Side-chain swaps in a minibinder against an Activator of Hsp90 ATPase homolog 1-like protein

The starting design was a 90-residue helical minibinder set against the strands and loops of an Activator of Hsp90 ATPase homolog 1-like protein from Streptosporangiaceae.

Target: MIGVSDCLSPHVAMPQRDHMRLVWREPYQGVTRLRVITWTCRCRATLYELCQTGGQAFIRRTLQLDGDRQVHETYRWPIQEAGDVWRALLSGEAR

Starting binder: SNEKRYKLYLKLFKRIKKEGKEKDFLKFLRKLMEENYGDDPKEIKKYIKAAKKALKIVNNDKKAIKLLKKEDYEVFMEYVPDFVDKLRSQ

Computed backbone of the complex, before any changes:
């Protein structure tokens, strides 16, 4: 995994067997101020972001390839719960 | 929703086939599985078989999309764009 040593952000692990399936839905279209708390490495075609708005947070998934861009979001949770989901995403326990 | 996601994955499988890179893709996937699932050859064989099946039926969009929605494909699906992205480097 030589190329991984140049990455400044974490990579998501491959989903574990029988991982929990998150619900990915179309982005919320309301006017929202977002703060991106942290994100996965941009060396992958799929980017995950932990986003905060007010007292809630959610995960945003962006796939960008050859002019195709697809963005999806999880449900919003209290910040502590979203952080737990984020850690599960990174470990492959959820996807 | 997820329908657009599966349509993109189908497009990527069609591209892999069009460029004659099926064997390279299966090798990439096997290596990825070995690095992440360790030495579970039954699981690795299962996912390789799933990928081969998807590559065979890509010309039937309806059937292929139905196939790609199964759990076996979700495990490796986000890595298909990574492989296709490397094809751009020639």
């Amino acid at each position: 995994m030589i190329g991984v040593s140049d990455c400044l952000s974490p990579h998501v692990a491959m989903p574990q067997r029988d991982h929990m399936r998150l619900v990915w839905r179309e982005p919320y279209q309301g006017v929202t101020r977002l703060r991106v708390i942290t994100w996965t490495c941009r060396c992958r075609a799929t980017l995950y972001e932990l986003c905060q708005t007010g007292g809630q947070a959610f995960i945003r998934r962006t796939l960008q390839l050859d002019g195709d861009r697809q963005v999806h979001e999880t449900y919003r949770w209290p910040i502590q719960e979203a952080g737990d989901v984020w850690r599960a995403l990174l470990s492959g326990e959820a996807r | 929703s997820n329908e657009k996601r599966y349509k993109l994955y189908l497009k990527l499988f069609k591209r892999i086939k069009k460029e004659g890179k099926e064997k390279d893709f299966l090798k990439f996937l096997r290596k990825l599985m070995e690095e992440n699932y360790g030495d579970d050859p039954k699981e690795i064989k299962k996912y390789i078989k799933a990928a081969k099946k998807a590559l065979k039926i890509v010309n039937n969009d309806k059937k292929a999309i139905k196939l790609l929605k199964k759990e076996d494909y979700e495990v490796f699906m986000e890595y298909v764009p990574d492989f296709v992205d490397k094809l751009r480097s020639q």

Binder helix 1 lay along the target from Arg61 to Gln70, while helix 2 gathered around target Met14. Helix 5 covered target Leu63 and Leu65 and offered acidic side chains to target Arg44 and Arg95. All structures and binding outcomes here were computed, not measured.

1. The first candidate combined L32E in helix 2 with V75I in a loop, where both old residues rested on target Met14. Predicted engagement improved, and this became the working design. Glu32 only grazed Met14, whereas Ile75 kept that contact and added target Pro15. Binder Ser1 lost its backbone hydrogen bonds. The extra packing may have helped, but neither swap was tested alone.

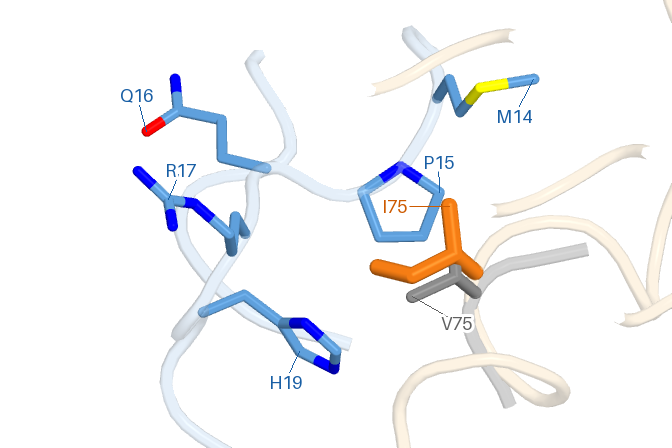
V75I, with the old side chain gray, the new one orange, and target residues including Met14 and Pro15 blue. These views use one predicted model apiece and draw its polar contacts as dashes; the discussion ignores those that don't recur across predictions.

2. L8R replaced a leucine touching target Leu63, Asp68 and Gln70, and E78K replaced a glutamate bonded to target Arg44, Arg95 and Tyr48. The pair was predicted to bind far more loosely and was dropped. No reliable pose emerged, though a lysine facing arginines would plausibly be repelled.

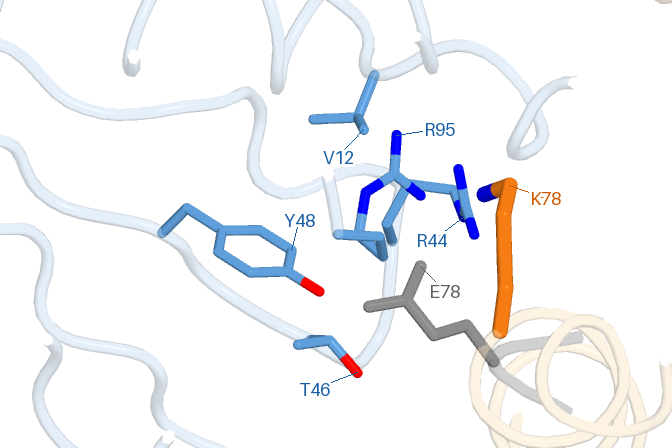
E78K laid onto the earlier design's pose, near target Arg44, Tyr48 and Arg95.

3. A64V enlarged a helix 4 alanine that had no stable target contact. Modelled affinity fell, so alanine stayed. Valine made no stable contact either, but binder Arg5 lost its hold on target Arg61 and Gln70. A beta-branched residue may have disturbed the helix, although the contacts left the cause unclear.

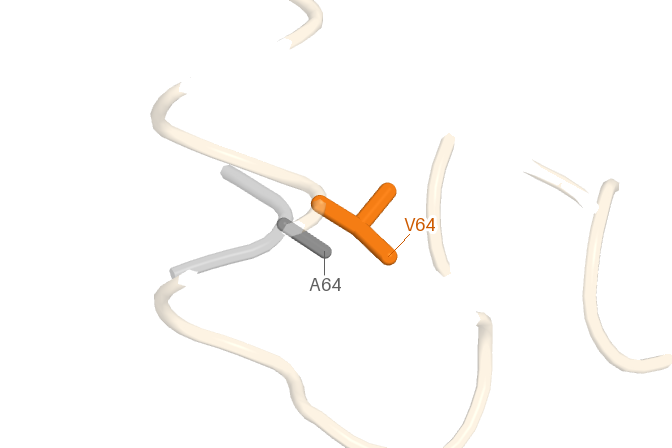
A64V, with no target residue near enough to draw.

4. N36Y replaced a helix 2 asparagine that touched target Met14 and hydrogen-bonded to its backbone, while I75V trimmed the isoleucine on target Met14 and Pro15. Predicted engagement rose sharply, and both swaps joined Glu32 in the working design. Tyr36 covered target Ala13 and Met14, and Val75 kept only Met14. Binder Tyr37 gained a hydrogen bond to the backbone of target Arg17, and binder Glu78 reached target Thr46. An aromatic ring spread across the target loop was a plausible, though unisolated, explanation.

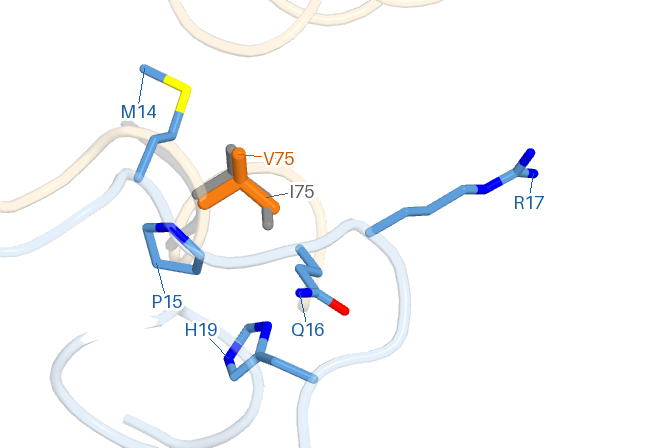
I75V beside target Met14, Pro15 and Arg17.

5. E74Q neutralized a loop glutamate paired with target Arg21, and P81Y replaced a helix 5 proline seated on target Ala45 and Leu63. Binding was predicted to be much looser, and neither was kept. Gln74 held Arg21 by a hydrogen bond only, Tyr81 lay on target Leu63 and Leu65, and helix 1 lost contacts with target Leu63 and Gln70. The missing charge, crowding by the ring, or both could have been responsible.

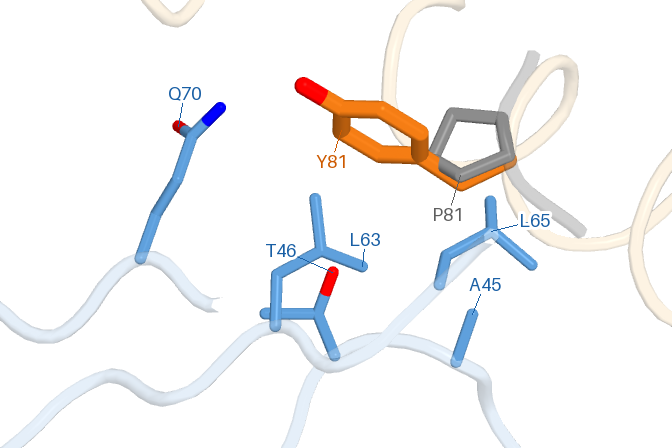
P81Y among target Ala45, Leu63 and Leu65.

6. K4Y changed a lysine whose backbone bonded to target Gln70, and E78Q changed the glutamate contacting target Arg44, Thr46, Tyr48 and Arg95. Computed affinity was badly compromised, so the candidate was set aside. Its placement was uncertain. Glutamine can hydrogen-bond but cannot form salt bridges, which suggested one cause without clearing Tyr4.

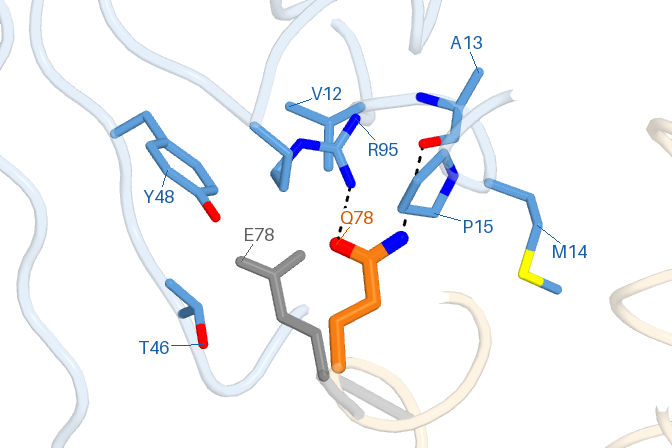
E78Q near target Thr46, Tyr48 and Arg95.

7. R15H altered the helix 1 partner of target Asp66, and P81M altered the proline on target Ala45 and Leu63. Predicted engagement fell far below that of the working design, which stood. Without a dependable pose, I could only suspect that mostly neutral histidine gave up the salt bridge, or that flexible methionine fitted the proline's seat poorly.

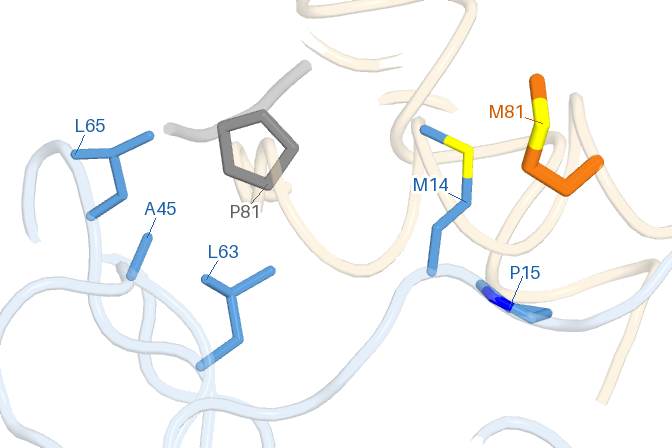
P81M overlaid on the earlier design's pose, with target Ala45, Leu63 and Leu65.

8. K4R replaced the lysine with a backbone bond to target Gln70, and D85L replaced a helix 5 aspartate lying against target Leu65. This candidate was expected to bind about as well as the working design and was not adopted. Arg4 added a salt bridge to target Glu26, and Leu85 reached target Ala45. Losses elsewhere, including the bond from binder Tyr37 to target Arg17, may have offset those gains.

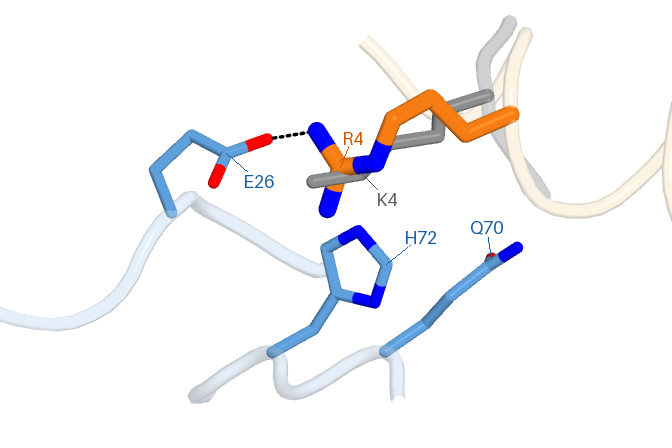
K4R with target Glu26, Gln70 and His72.

9. D82E lengthened a helix 5 aspartate that paired with target Arg44 and hydrogen-bonded to the backbone of target Ala45. Introduced alone, it cut predicted affinity severely and was rejected. The binder could not be placed with confidence. Since the charge was unchanged, the site probably depended on aspartate's shorter reach to position the carboxylate.

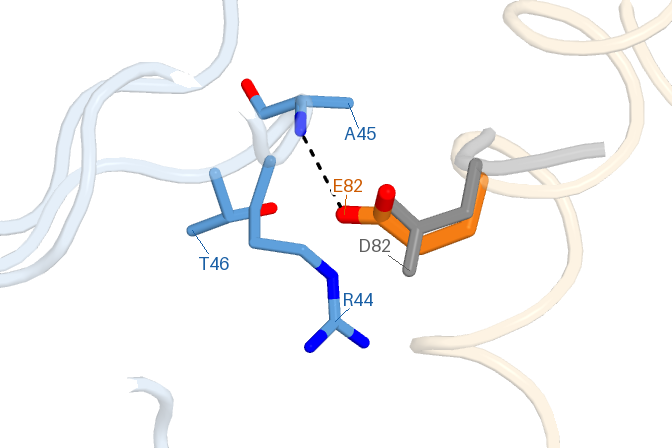
D82E next to target Arg44, Ala45 and Thr46.

10. L8N replaced the leucine on target Leu63, Asp68 and Gln70, and V75L replaced the valine on target Met14. Modelled engagement was greatly reduced, and both were discarded. Asn8 retained only Gln70, Leu75 shifted to target Pro15, and binder Glu74 lost its salt bridge to target Arg21. Each swap gave up hydrophobic packing, so either could have contributed.

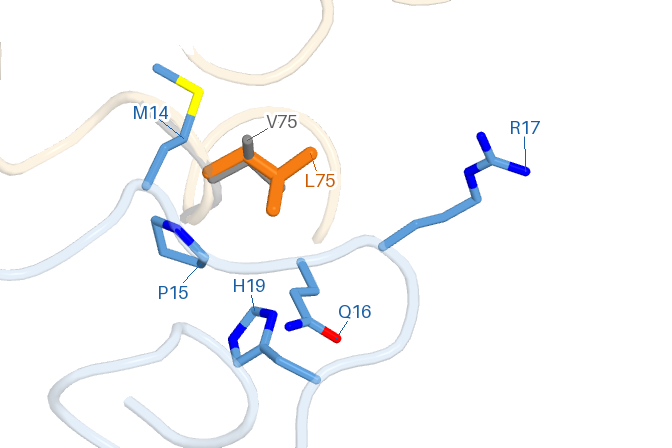
V75L alongside target Met14 and Pro15.

11. V75A shortened the valine touching target Met14, and D85L again replaced the aspartate on target Leu65. Predicted binding was far looser, leaving the working design unchanged. There was no trustworthy pose to inspect. Because D85L had been tolerated in candidate 8, suspicion fell on alanine being too small to cover Met14.

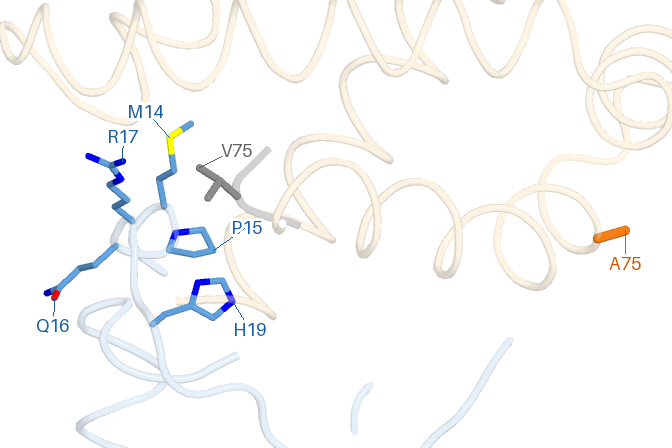
V75A placed on the earlier design's pose, near target Met14 and Pro15.

12. E32G and Y47F changed residues in helices 2 and 3 that merely brushed target Met14 and Arg17, respectively. Together they gave a much lower computed affinity and were dropped. Neither new residue held a steady target contact, so the interface explained little. Glycine may have destabilized its helix, or the tyrosine hydroxyl may have supported the binder's fold.

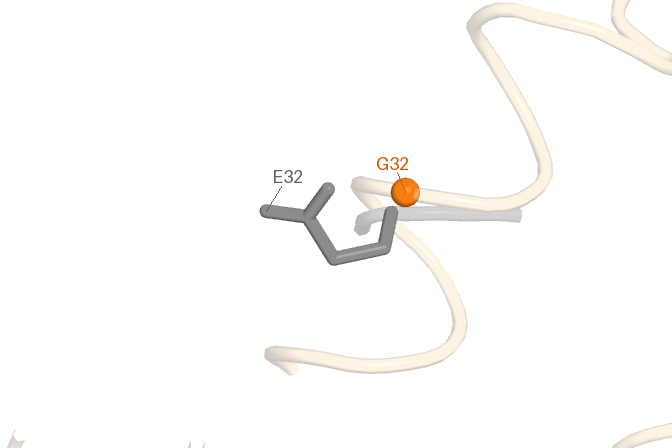
E32G, with no target residue within drawing range.

13. L8R came alone this time, replacing the leucine against target Leu63, Asp68 and Gln70. Predicted engagement was comparable, and leucine stayed. Arg8 left Leu63 but paired with Asp68 and bonded to the backbone of target Leu65, while binder Lys11 lost its own bridge to Asp68. This apparently even trade pointed to E78K as the likelier problem in candidate 2, although the background had since changed.

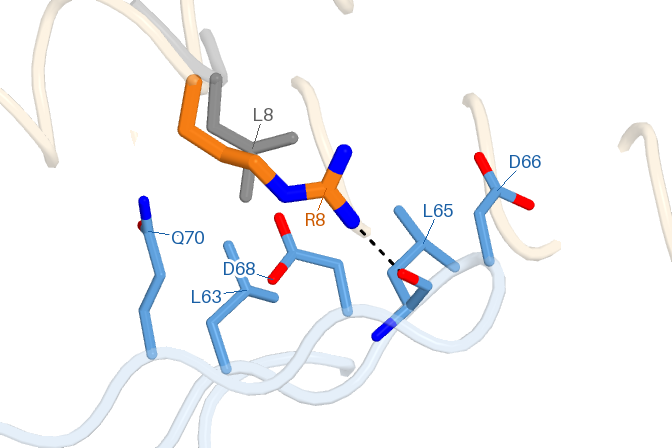
L8R among target Leu63, Leu65, Asp68 and Gln70.

14. Y6W enlarged a helix 1 tyrosine that scarcely reached target Arg21, and R88K replaced a helix 5 arginine paired with target Asp66. The candidate was modelled as binding far more weakly and was not kept. Lys88 preserved the salt bridge, and Trp6 had no lasting target contact. Binder Glu78 shifted its packing from target Thr46 and Tyr48 to target Arg95, hinting at an indirect disturbance that neither site's contacts explained.

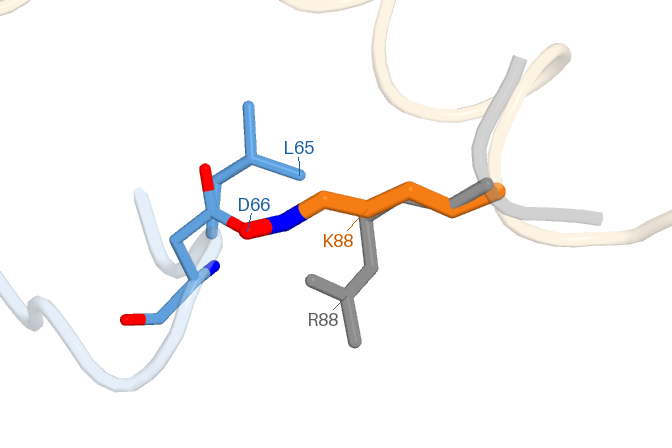
R88K beside target Leu65 and Asp66.

15. S1T changed the terminal serine contacting target Glu26 and His72, and Y79M changed a helix 5 tyrosine resting on target Met14 and Arg44. Expected affinity dropped steeply, so neither carried forward. Thr1 kept the backbone bond to His72, but Met79 hardly reached the tyrosine's partners, and binder Val75 came off Met14. Losing the ring may have loosened that cluster.

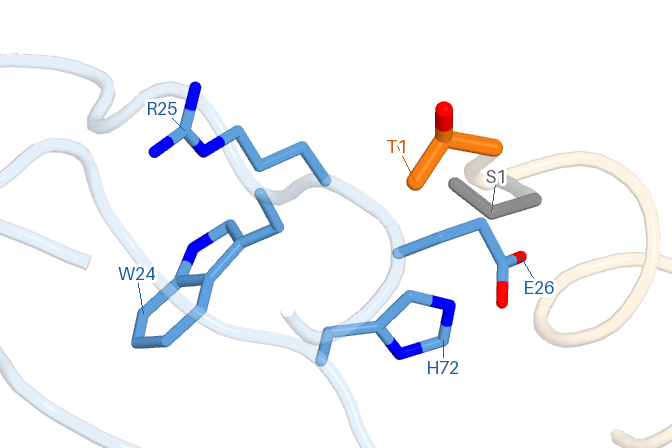
S1T near target Glu26 and His72.

16. R5L replaced a helix 1 arginine that lay against target Arg61 and made a backbone hydrogen bond to target Gln70. Predicted engagement improved, and Leu5 entered the working design. It kept the backbone bond and also packed against Gln70, although binder Lys4 lost its bond there. Relief of repulsion between the arginines was the likely benefit.

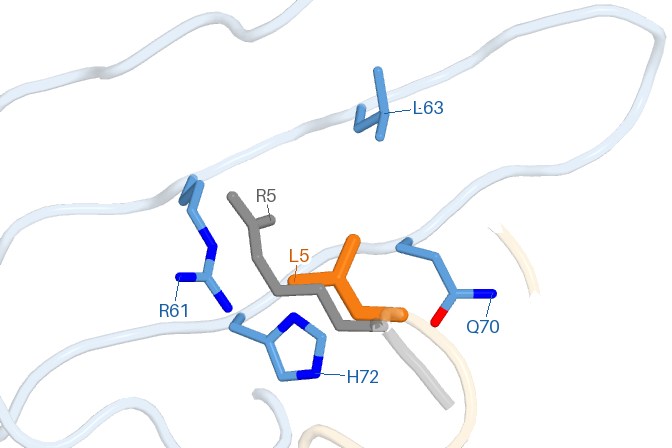
R5L with target Arg61, Leu63 and Gln70.

17. E43P replaced a helix 3 glutamate paired with target Arg17, and E78D shortened the glutamate contacting target Thr46, Tyr48 and Arg95. The pair was predicted to bind much more loosely and was rejected. Pro43 touched Arg17 without a salt bridge, while Asp78 kept its polar bonds but no longer packed against Thr46 or Tyr48. Either loss, or proline straining the helix, could have mattered.

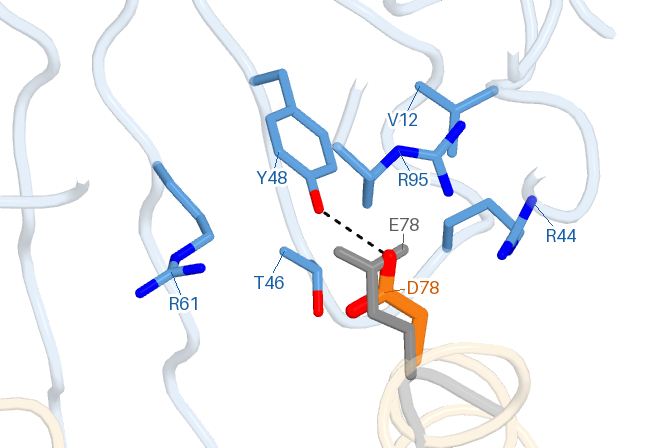
E78D among target Thr46, Tyr48 and Arg95.

18. L5Y replaced the leucine on target Gln70, and D85F replaced the aspartate on target Leu65. With both introduced, predicted affinity was heavily compromised, and the working design stood. Tyr5 moved to target Arg61 and His72, and Phe85 added target Cys43 and Ala45. Binder Ser1, Asn2 and Tyr37 lost hydrogen bonds, suggesting that the bulky rings gained packing at the expense of the overall fit.

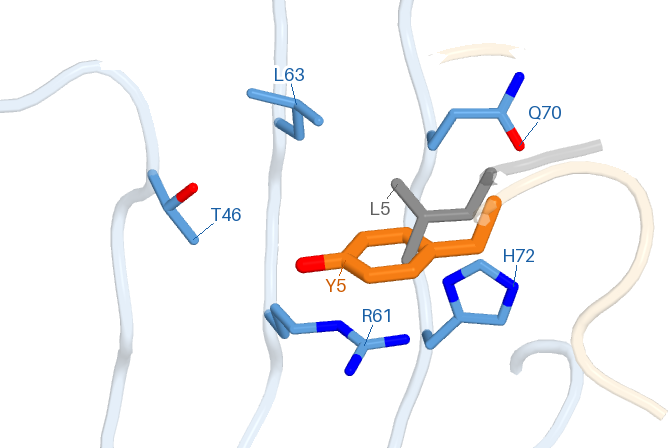
L5Y near target Arg61, Gln70 and His72.

The best design overall was candidate 16, which differed from the start by R5L, L32E and N36Y. Its interface was confidently modelled, and its predicted binding was far better than the starting design's.

Final binder: SNEKLYKLYLKLFKRIKKEGKEKDFLKFLRKEMEEYYGDDPKEIKKYIKAAKKALKIVNNDKKAIKLLKKEDYEVFMEYVPDFVDKLRSQ

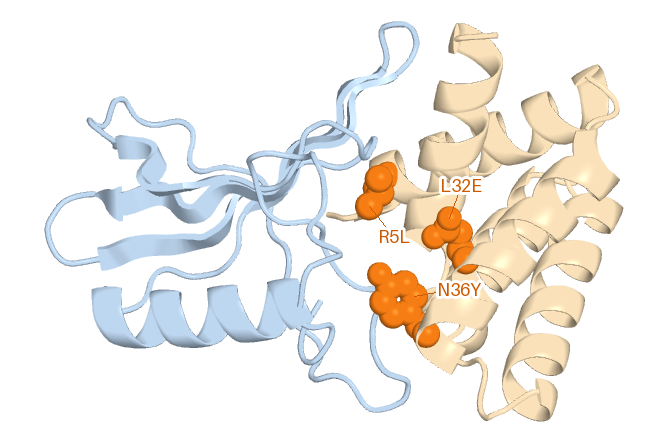
The whole final complex, with the target pale blue, the binder pale orange, and side chains that differ from the start as orange spheres.

For this target, the predictions favored a hydrophobic and aromatic cradle around target Met14, built from binder Met33, Tyr36, Tyr37, Val75 and Tyr79. They also favored acids facing the target's arginines: binder Glu43 at Arg17, Glu74 at Arg21, Glu78 at Arg95 and Asp82 at Arg44. The evidence was cleanest for Asp82, where length mattered even with charge preserved, while the others were changed only in paired swaps.

Along target residues 61 to 70, the preferred binder had leucines at 5, 8 and 12 and a compact Pro81, with Lys11, Arg15 and Arg88 meeting target Asp68 and Asp66. Arginine was tolerated at position 8. The predictions argued against a positive charge beside target Arg61 and, less directly, against removing the charge at binder position 78, shrinking Val75, or adding bulky rings at 5, 81 and 85. Swaps away from the contact surface, such as A64V, also called for caution.